User: The target is L-dopachrome isomerase from Plasmodium.

Target sequence: MPCCEVITNVNLPDDNVQSTLSQIENAISDVMGKPLGYIMSNYDYQKNLRFGGSNEAYCFVRITSIGGINRSNNSALADQITKLLVSNLNVKSRRIYVEFRDCSAQNFAFSGSLFG

Starting minibinder: SDAATRDLVNEYMLIRDVKGLAAARAFLARRFPEFTYEAIERMIKIEKAKQHPRVRPLYDEMLRVLREVS

Predicted starting complex, target first:
């Protein structure tokens, strides 16, 4: 149920996208202690994305989860994910933003039913 | 199929995380007749091997639950 969306104007070959998403999923699993089997990730390439008045390379990352969202985990994930994106996308760390959203069970549905 | 069995294992883990062990056990007991013991056991081991060591004990727990509900 952790869901990670990477929104960026950096275009990567498909294999590099898959590898990057896999590395992010592993980081989430390690930090949150959650099995990989229900972690979702997506790479949303948006060529027109702007930040600070510029179309230069930029990433916005949103992580939503029922549980596992707290200061300690968020700090660890922000650090690890930023390093991954700098390395894999060649985006400057000053142009990477990460948002964490804590979702209550009543605001998450699976197979047509709420968890809470 | 392998896809269906993998979905079962992942769904068990999701229910276990959000609703707890009792709910996950009930889920597995309900779904168990749709599969063979050997297919579920094999898939649990496959999925376990993919996991970070911190997470793997959850798969050992699922193997115990499988024995209990079968």

All structures and outcomes here come from computation, not from experiment.

What do the binder substitutions p.Leu14Ile and p.Val55Ala do in the first trial?

Model: They are predicted to be very damaging. In the starting design, Leu14 lies against the target's Met1, Tyr38 and Phe115, and Val55 against its Gly33, Lys34 and Pro35. The variant cannot be placed reliably, so poorer nonpolar packing is only a possible explanation. The starting design remains the current lead.

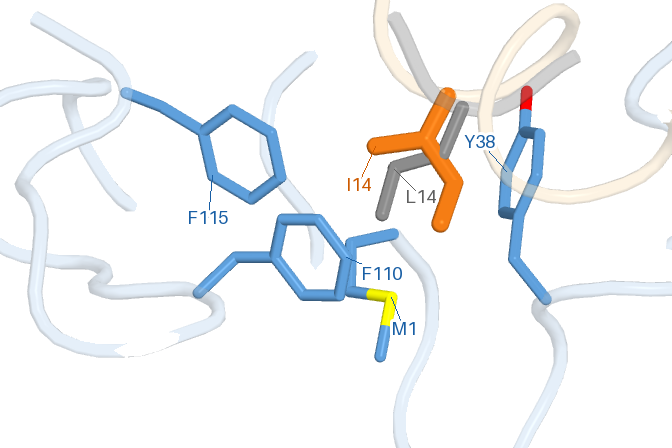
The p.Leu14Ile site, with the old side chain gray, the new one orange, and target Met1, Tyr38, Phe110 and Phe115 blue. Dashes in these pictures mark polar contacts in a single prediction; the text follows the consensus of the predictions, so the two can differ.

User: What about p.Asn10Thr with p.Leu14Met?

Model: This pair is expected to help, and both enter the current lead. Thr10 gives up a hydrogen bond to the target's Gly37 backbone but touches both Gly37 and Tyr38. Met14 keeps leucine's partners and also reaches target Phe110. A longer, flexible chain may suit this aromatic patch, though either substitution could supply the gain.

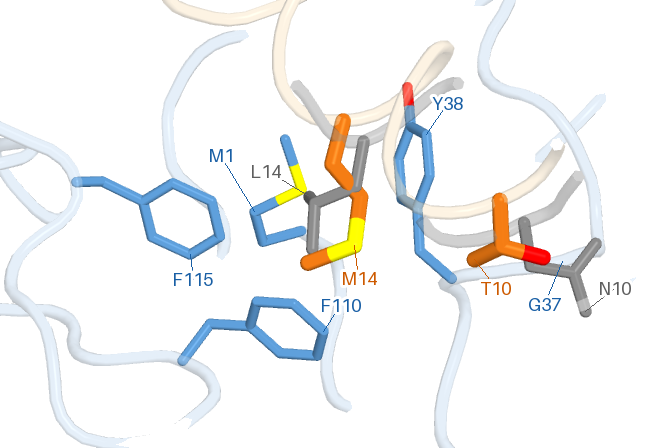
The p.Leu14Met and p.Asn10Thr sites, with target Met1, Gly37, Tyr38, Phe110 and Phe115.

User: And p.Lys19Gly with p.Arg54His?

Model: They are predicted to be deleterious. Arg54 hydrogen-bonds to the target backbone at Asp30 and Val31 and rests against Gly33, whereas the shorter histidine keeps only the Asp30 bond. Gly19 loses a faint contact with target Phe115 and may also loosen the binder's first helix.

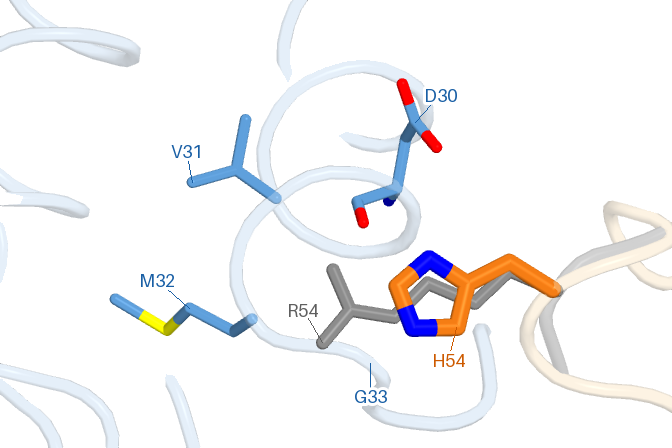
The p.Arg54His site, with target Asp30, Val31, Met32 and Gly33.

User: How do p.Val18Ile and p.His52Glu fare?

Model: They are predicted to be advantageous and are carried forward. Ile18 meets the same target residues as valine, Met1, Ile66 and Phe115, perhaps filling the space better. Glu52 loses histidine's hydrogen bond to target Asp30 and puts a like charge beside it. That looks unfavorable, so the contacts alone do not explain the gain.

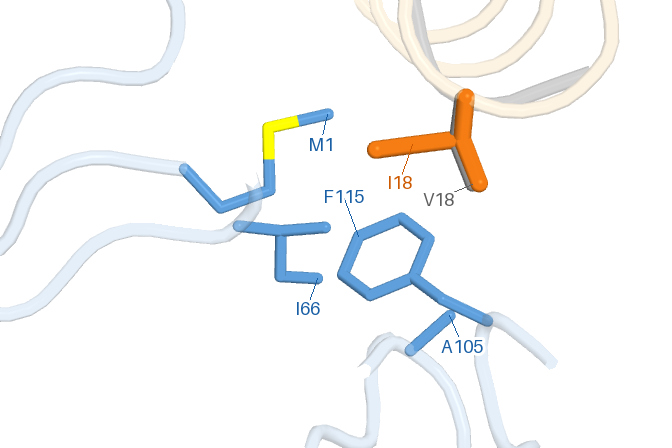
The p.Val18Ile site, with target Met1, Ile66, Ala105 and Phe115.

User: What happens with p.Gln51Tyr and p.Tyr59Leu?

Model: They are expected to hurt badly. In the current lead, the loop residue Gln51 hydrogen-bonds to the target's Leu36 backbone, and both it and Tyr59 touch target Pro35. The variant has no dependable modelled placement, leaving it unclear which substitution is responsible.

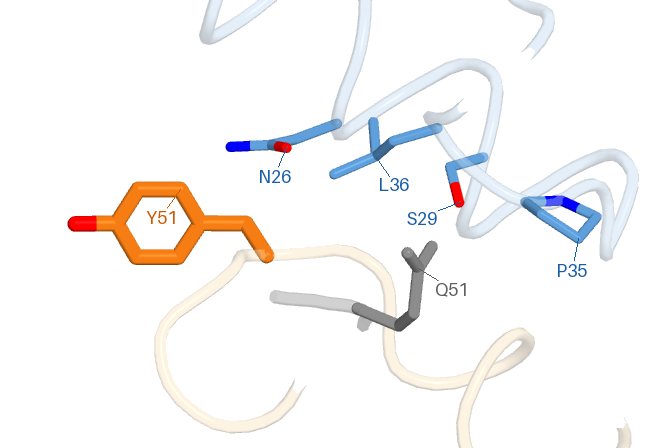
The p.Gln51Tyr variant laid onto the earlier design's pose, with target Asn26, Ser29, Pro35 and Leu36.

User: What of p.Met13Phe with p.Met14Ala?

Model: The prediction is strongly deleterious. Phe13 retains methionine's contacts with target Pro35 and Tyr38, but Ala14 loses target Tyr38 and Phe110, keeping Met1 and Phe115. A methyl group probably covers too little of the aromatic patch, although the bulkier Phe13 may contribute.

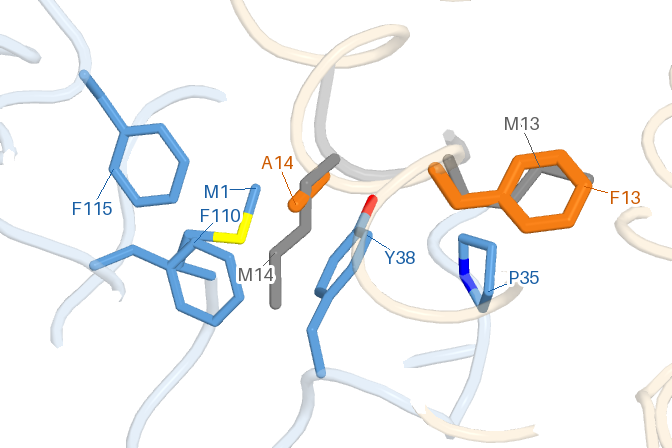
The p.Met14Ala and p.Met13Phe sites, with target Met1, Pro35, Tyr38, Phe110 and Phe115.

User: And p.Glu52Leu with p.Leu58Pro?

Model: These are predicted to be highly damaging. Glu52 sits against target Asp30 and Leu58 against target Pro35, but no trustworthy arrangement emerges for the variant. Proline lacks the backbone hydrogen that a helix uses for bonding, so it may distort the binder's fourth helix.

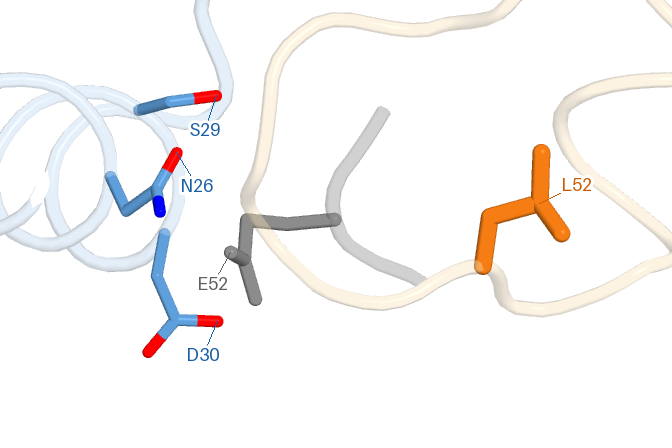
The p.Glu52Leu variant laid onto the earlier design's pose, with target Asn26, Ser29 and Asp30.

User: How does the trial of p.Thr10Trp and p.Asp17Glu turn out?

Model: It is expected to hurt greatly. Thr10 lies against target Gly37 and Tyr38, while Asp17 forms a salt bridge with target Lys34, hydrogen-bonds to Tyr38 and touches Met1. Tryptophan could crowd its site and glutamate could misalign those polar bonds, but the variant's position is too uncertain to tell.

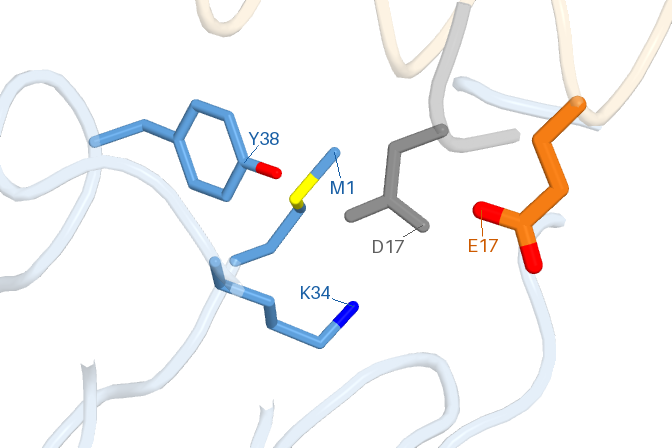
The p.Asp17Glu variant laid onto the earlier design's pose, with target Met1, Lys34 and Tyr38.

User: What about p.Thr10Ile with p.Met14Ser?

Model: This pair is predicted to be very deleterious. Ile10 keeps target Gly37 but loses Tyr38, and Ser14 keeps target Tyr38 and Phe115 but loses Met1 and Phe110. As with alanine, a short side chain at binder position 14 seems unable to span the patch.

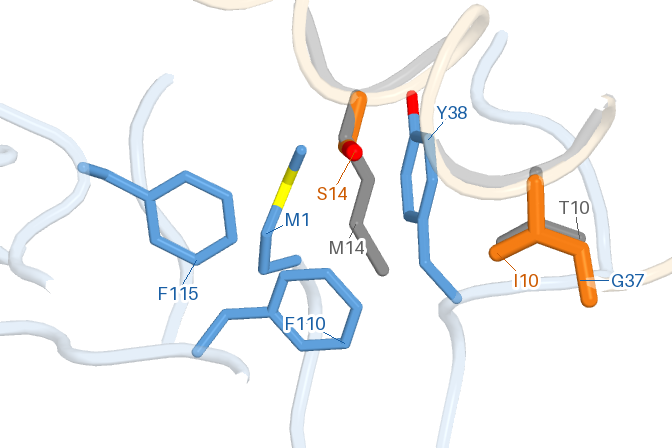
The p.Met14Ser and p.Thr10Ile sites, with target Met1, Gly37, Tyr38, Phe110 and Phe115.

User: And p.Ile18Trp with p.Val55Ile?

Model: A large damaging effect is predicted. Both larger residues keep their target partners: Met1, Ile66 and Phe115 for Trp18, and Gly33 through Pro35 for Ile55. Elsewhere, Glu52 loses its packing against target Asp30, and Arg54 against target Gly33. The added bulk may push that part of the binder away.

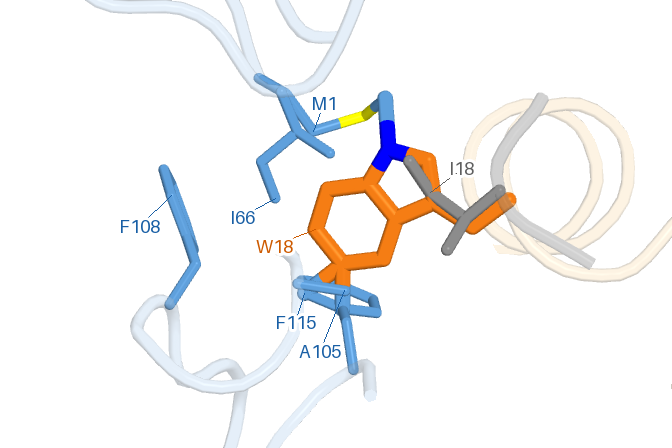
The p.Ile18Trp site, with target Met1, Ile66, Ala105, Phe108 and Phe115.

User: What do p.Asp17Glu and p.Lys19Glu do together?

Model: They are expected to hurt severely. Glu17 preserves the salt bridge to target Lys34 and the contact with Met1, but neither bonds to nor touches Tyr38. Glu19 loses lysine's glancing contact with target Phe115, and binder Gln51 comes away from target Pro35. This suggests that aspartate's length matters as well as its charge.

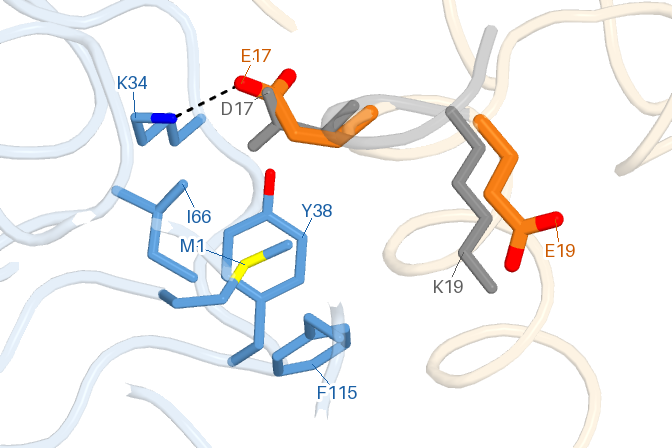
The p.Asp17Glu and p.Lys19Glu sites, with target Met1, Lys34, Tyr38, Ile66 and Phe115.

User: How about p.Glu11Leu with p.Ile18Met?

Model: They are predicted to be damaging. Leu11 still touches target Phe110, and Met18 still meets target Met1, Ile66 and Phe115. With the partners unchanged, the contacts do not account for the result.

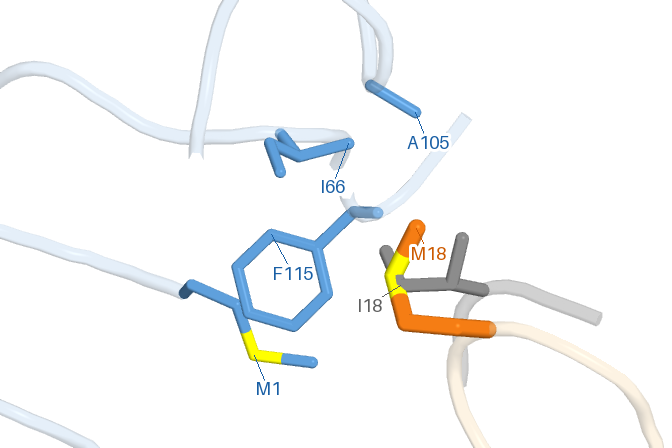
The p.Ile18Met site, with target Met1, Ile66, Ala105 and Phe115.

User: And p.Lys19Arg with p.Leu58Ile?

Model: The combination is expected to hurt. Arg19 gains a hydrogen bond to the backbone of target Phe115, which lysine only grazes. However, Ile58 loses leucine's contact with target Pro35 and merely brushes Gly33. The lost packing may outweigh the new bond.

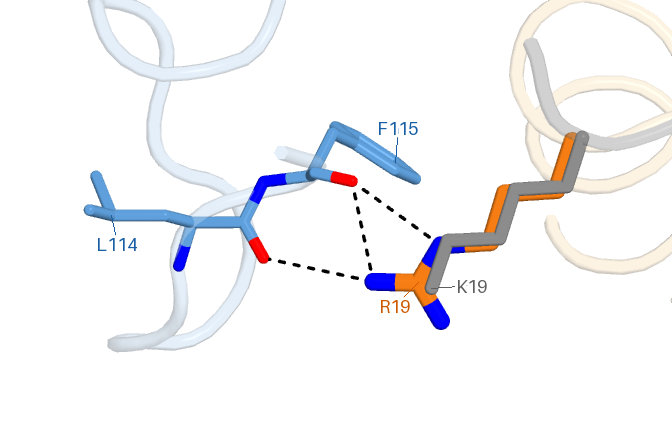
The p.Lys19Arg site, with target Leu114 and Phe115.

User: What comes of p.Ile18Leu with p.Arg54Ser?

Model: A deleterious effect is predicted. Leu18 retains target Met1, Ile66 and Phe115. Ser54 hydrogen-bonds to target Asp30 but lacks arginine's bonds to the Asp30 and Val31 backbone and its contact with Gly33. Like the histidine trial, this hints that binder position 54 needs reach.

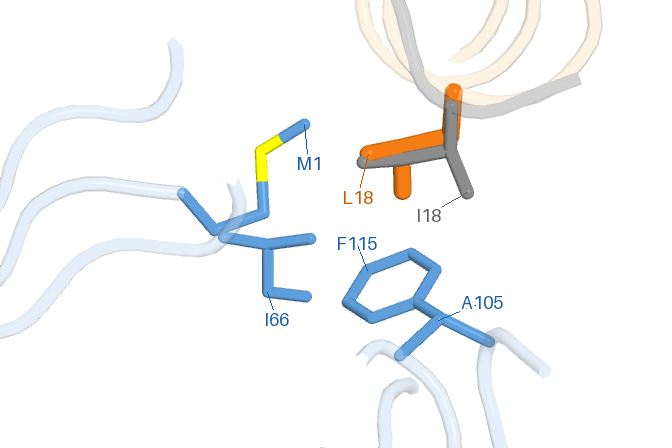
The p.Ile18Leu site, with target Met1, Ile66, Ala105 and Phe115.

User: What about p.Met14Leu with p.Glu52Ala?

Model: They are predicted to be strongly damaging. Returning to Leu14 forfeits target Phe110, while Ala52 still touches target Asp30 without the like charge. Binder Asp17 also loses target Met1, and Gln51 loses target Pro35. Since removing repulsion should be favorable, losing methionine is the likelier cause, though it is not tested alone.

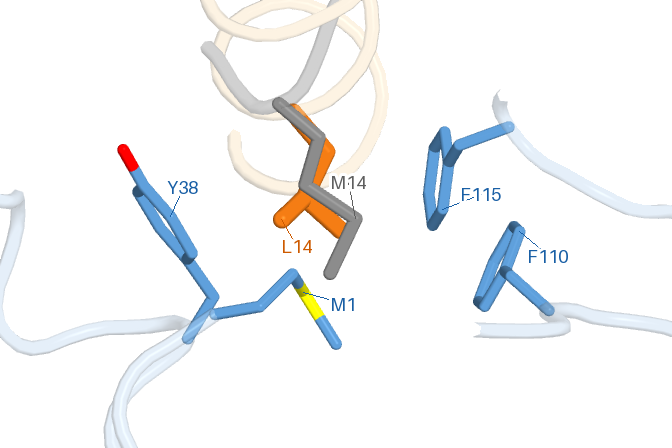
The p.Met14Leu site, with target Met1, Tyr38, Phe110 and Phe115.

User: How do p.Glu52Arg and p.Arg64Glu fare?

Model: They are predicted to be beneficial, and both join the current lead. Arg52 replaces the like-charge pairing with a salt bridge to target Asp30 and also reaches target Asn26. That plausibly explains the gain. Binder position 64, in the fourth helix, has no stable target contact before or after, though an indirect effect remains possible.

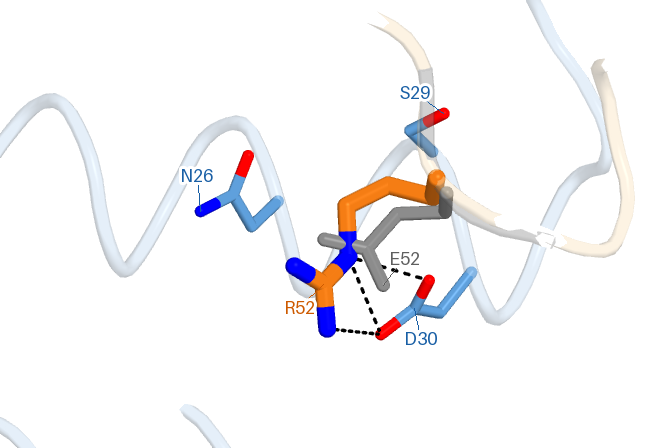
The p.Glu52Arg site, with target Asn26, Ser29 and Asp30.

User: And p.Arg25Lys with p.Tyr59Phe?

Model: They are expected to hurt substantially. Arg25, in the binder's second helix, makes no lasting target contact, while Tyr59 rests against target Pro35. The variant cannot be positioned with confidence, so contacts cannot explain why such conservative substitutions cost so much.

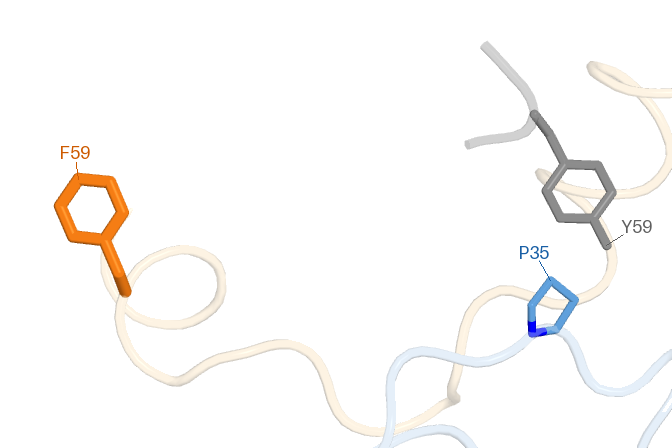
The p.Tyr59Phe variant laid onto the earlier design's pose, with target Pro35.

User: Which design is best overall?

Model: The current lead, which is predicted to be far better than the start and has a confidently modelled interface. Relative to the start, it carries p.Asn10Thr, p.Leu14Met, p.Val18Ile, p.His52Arg and p.Arg64Glu.

Final sequence: SDAATRDLVTEYMMIRDIKGLAAARAFLARRFPEFTYEAIERMIKIEKAKQRPRVRPLYDEMLEVLREVS

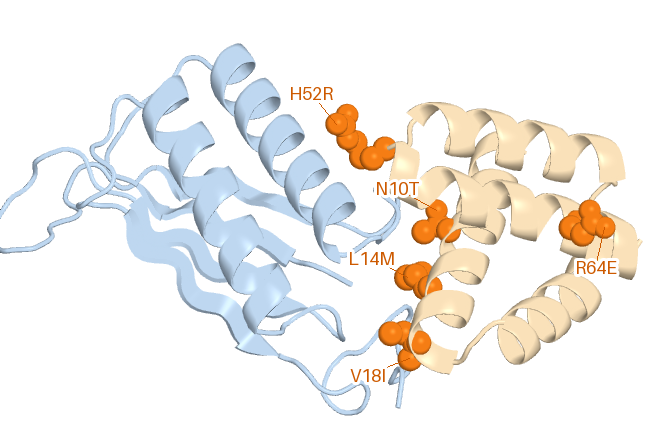
The whole final complex, with the target pale blue, the binder pale orange, and side chains that differ from the start as orange spheres.

User: What does this target want from a binder?

Model: Every trial pairs substitutions, so preferences at single positions are inferences. On the binder's first helix, the predictions favor a long, flexible, nonpolar Met14 spanning the target's Met1, Tyr38, Phe110 and Phe115, and a medium-sized, branched Ile18 beside target Ile66. They also favor the short, acidic Asp17, which bonds to both Lys34 and Tyr38 of the target. Binder Glu11 and Met13 complete this face.

In the binder's loop and fourth helix, the predictions favor a positive Arg52 opposite target Asp30, with Gln51 and the long Arg54 hydrogen-bonding to the target backbone. Binder Val55, Leu58 and Tyr59 are best kept as the nonpolar surround for target Pro35.

They argue against small residues at binder position 14, shorter ones at 54, glutamate at 17, tryptophan at 10 or 18, and proline within the fourth helix. Even conservative substitutions around target Pro35 call for caution, since every trial that alters a residue touching it is predicted to be damaging.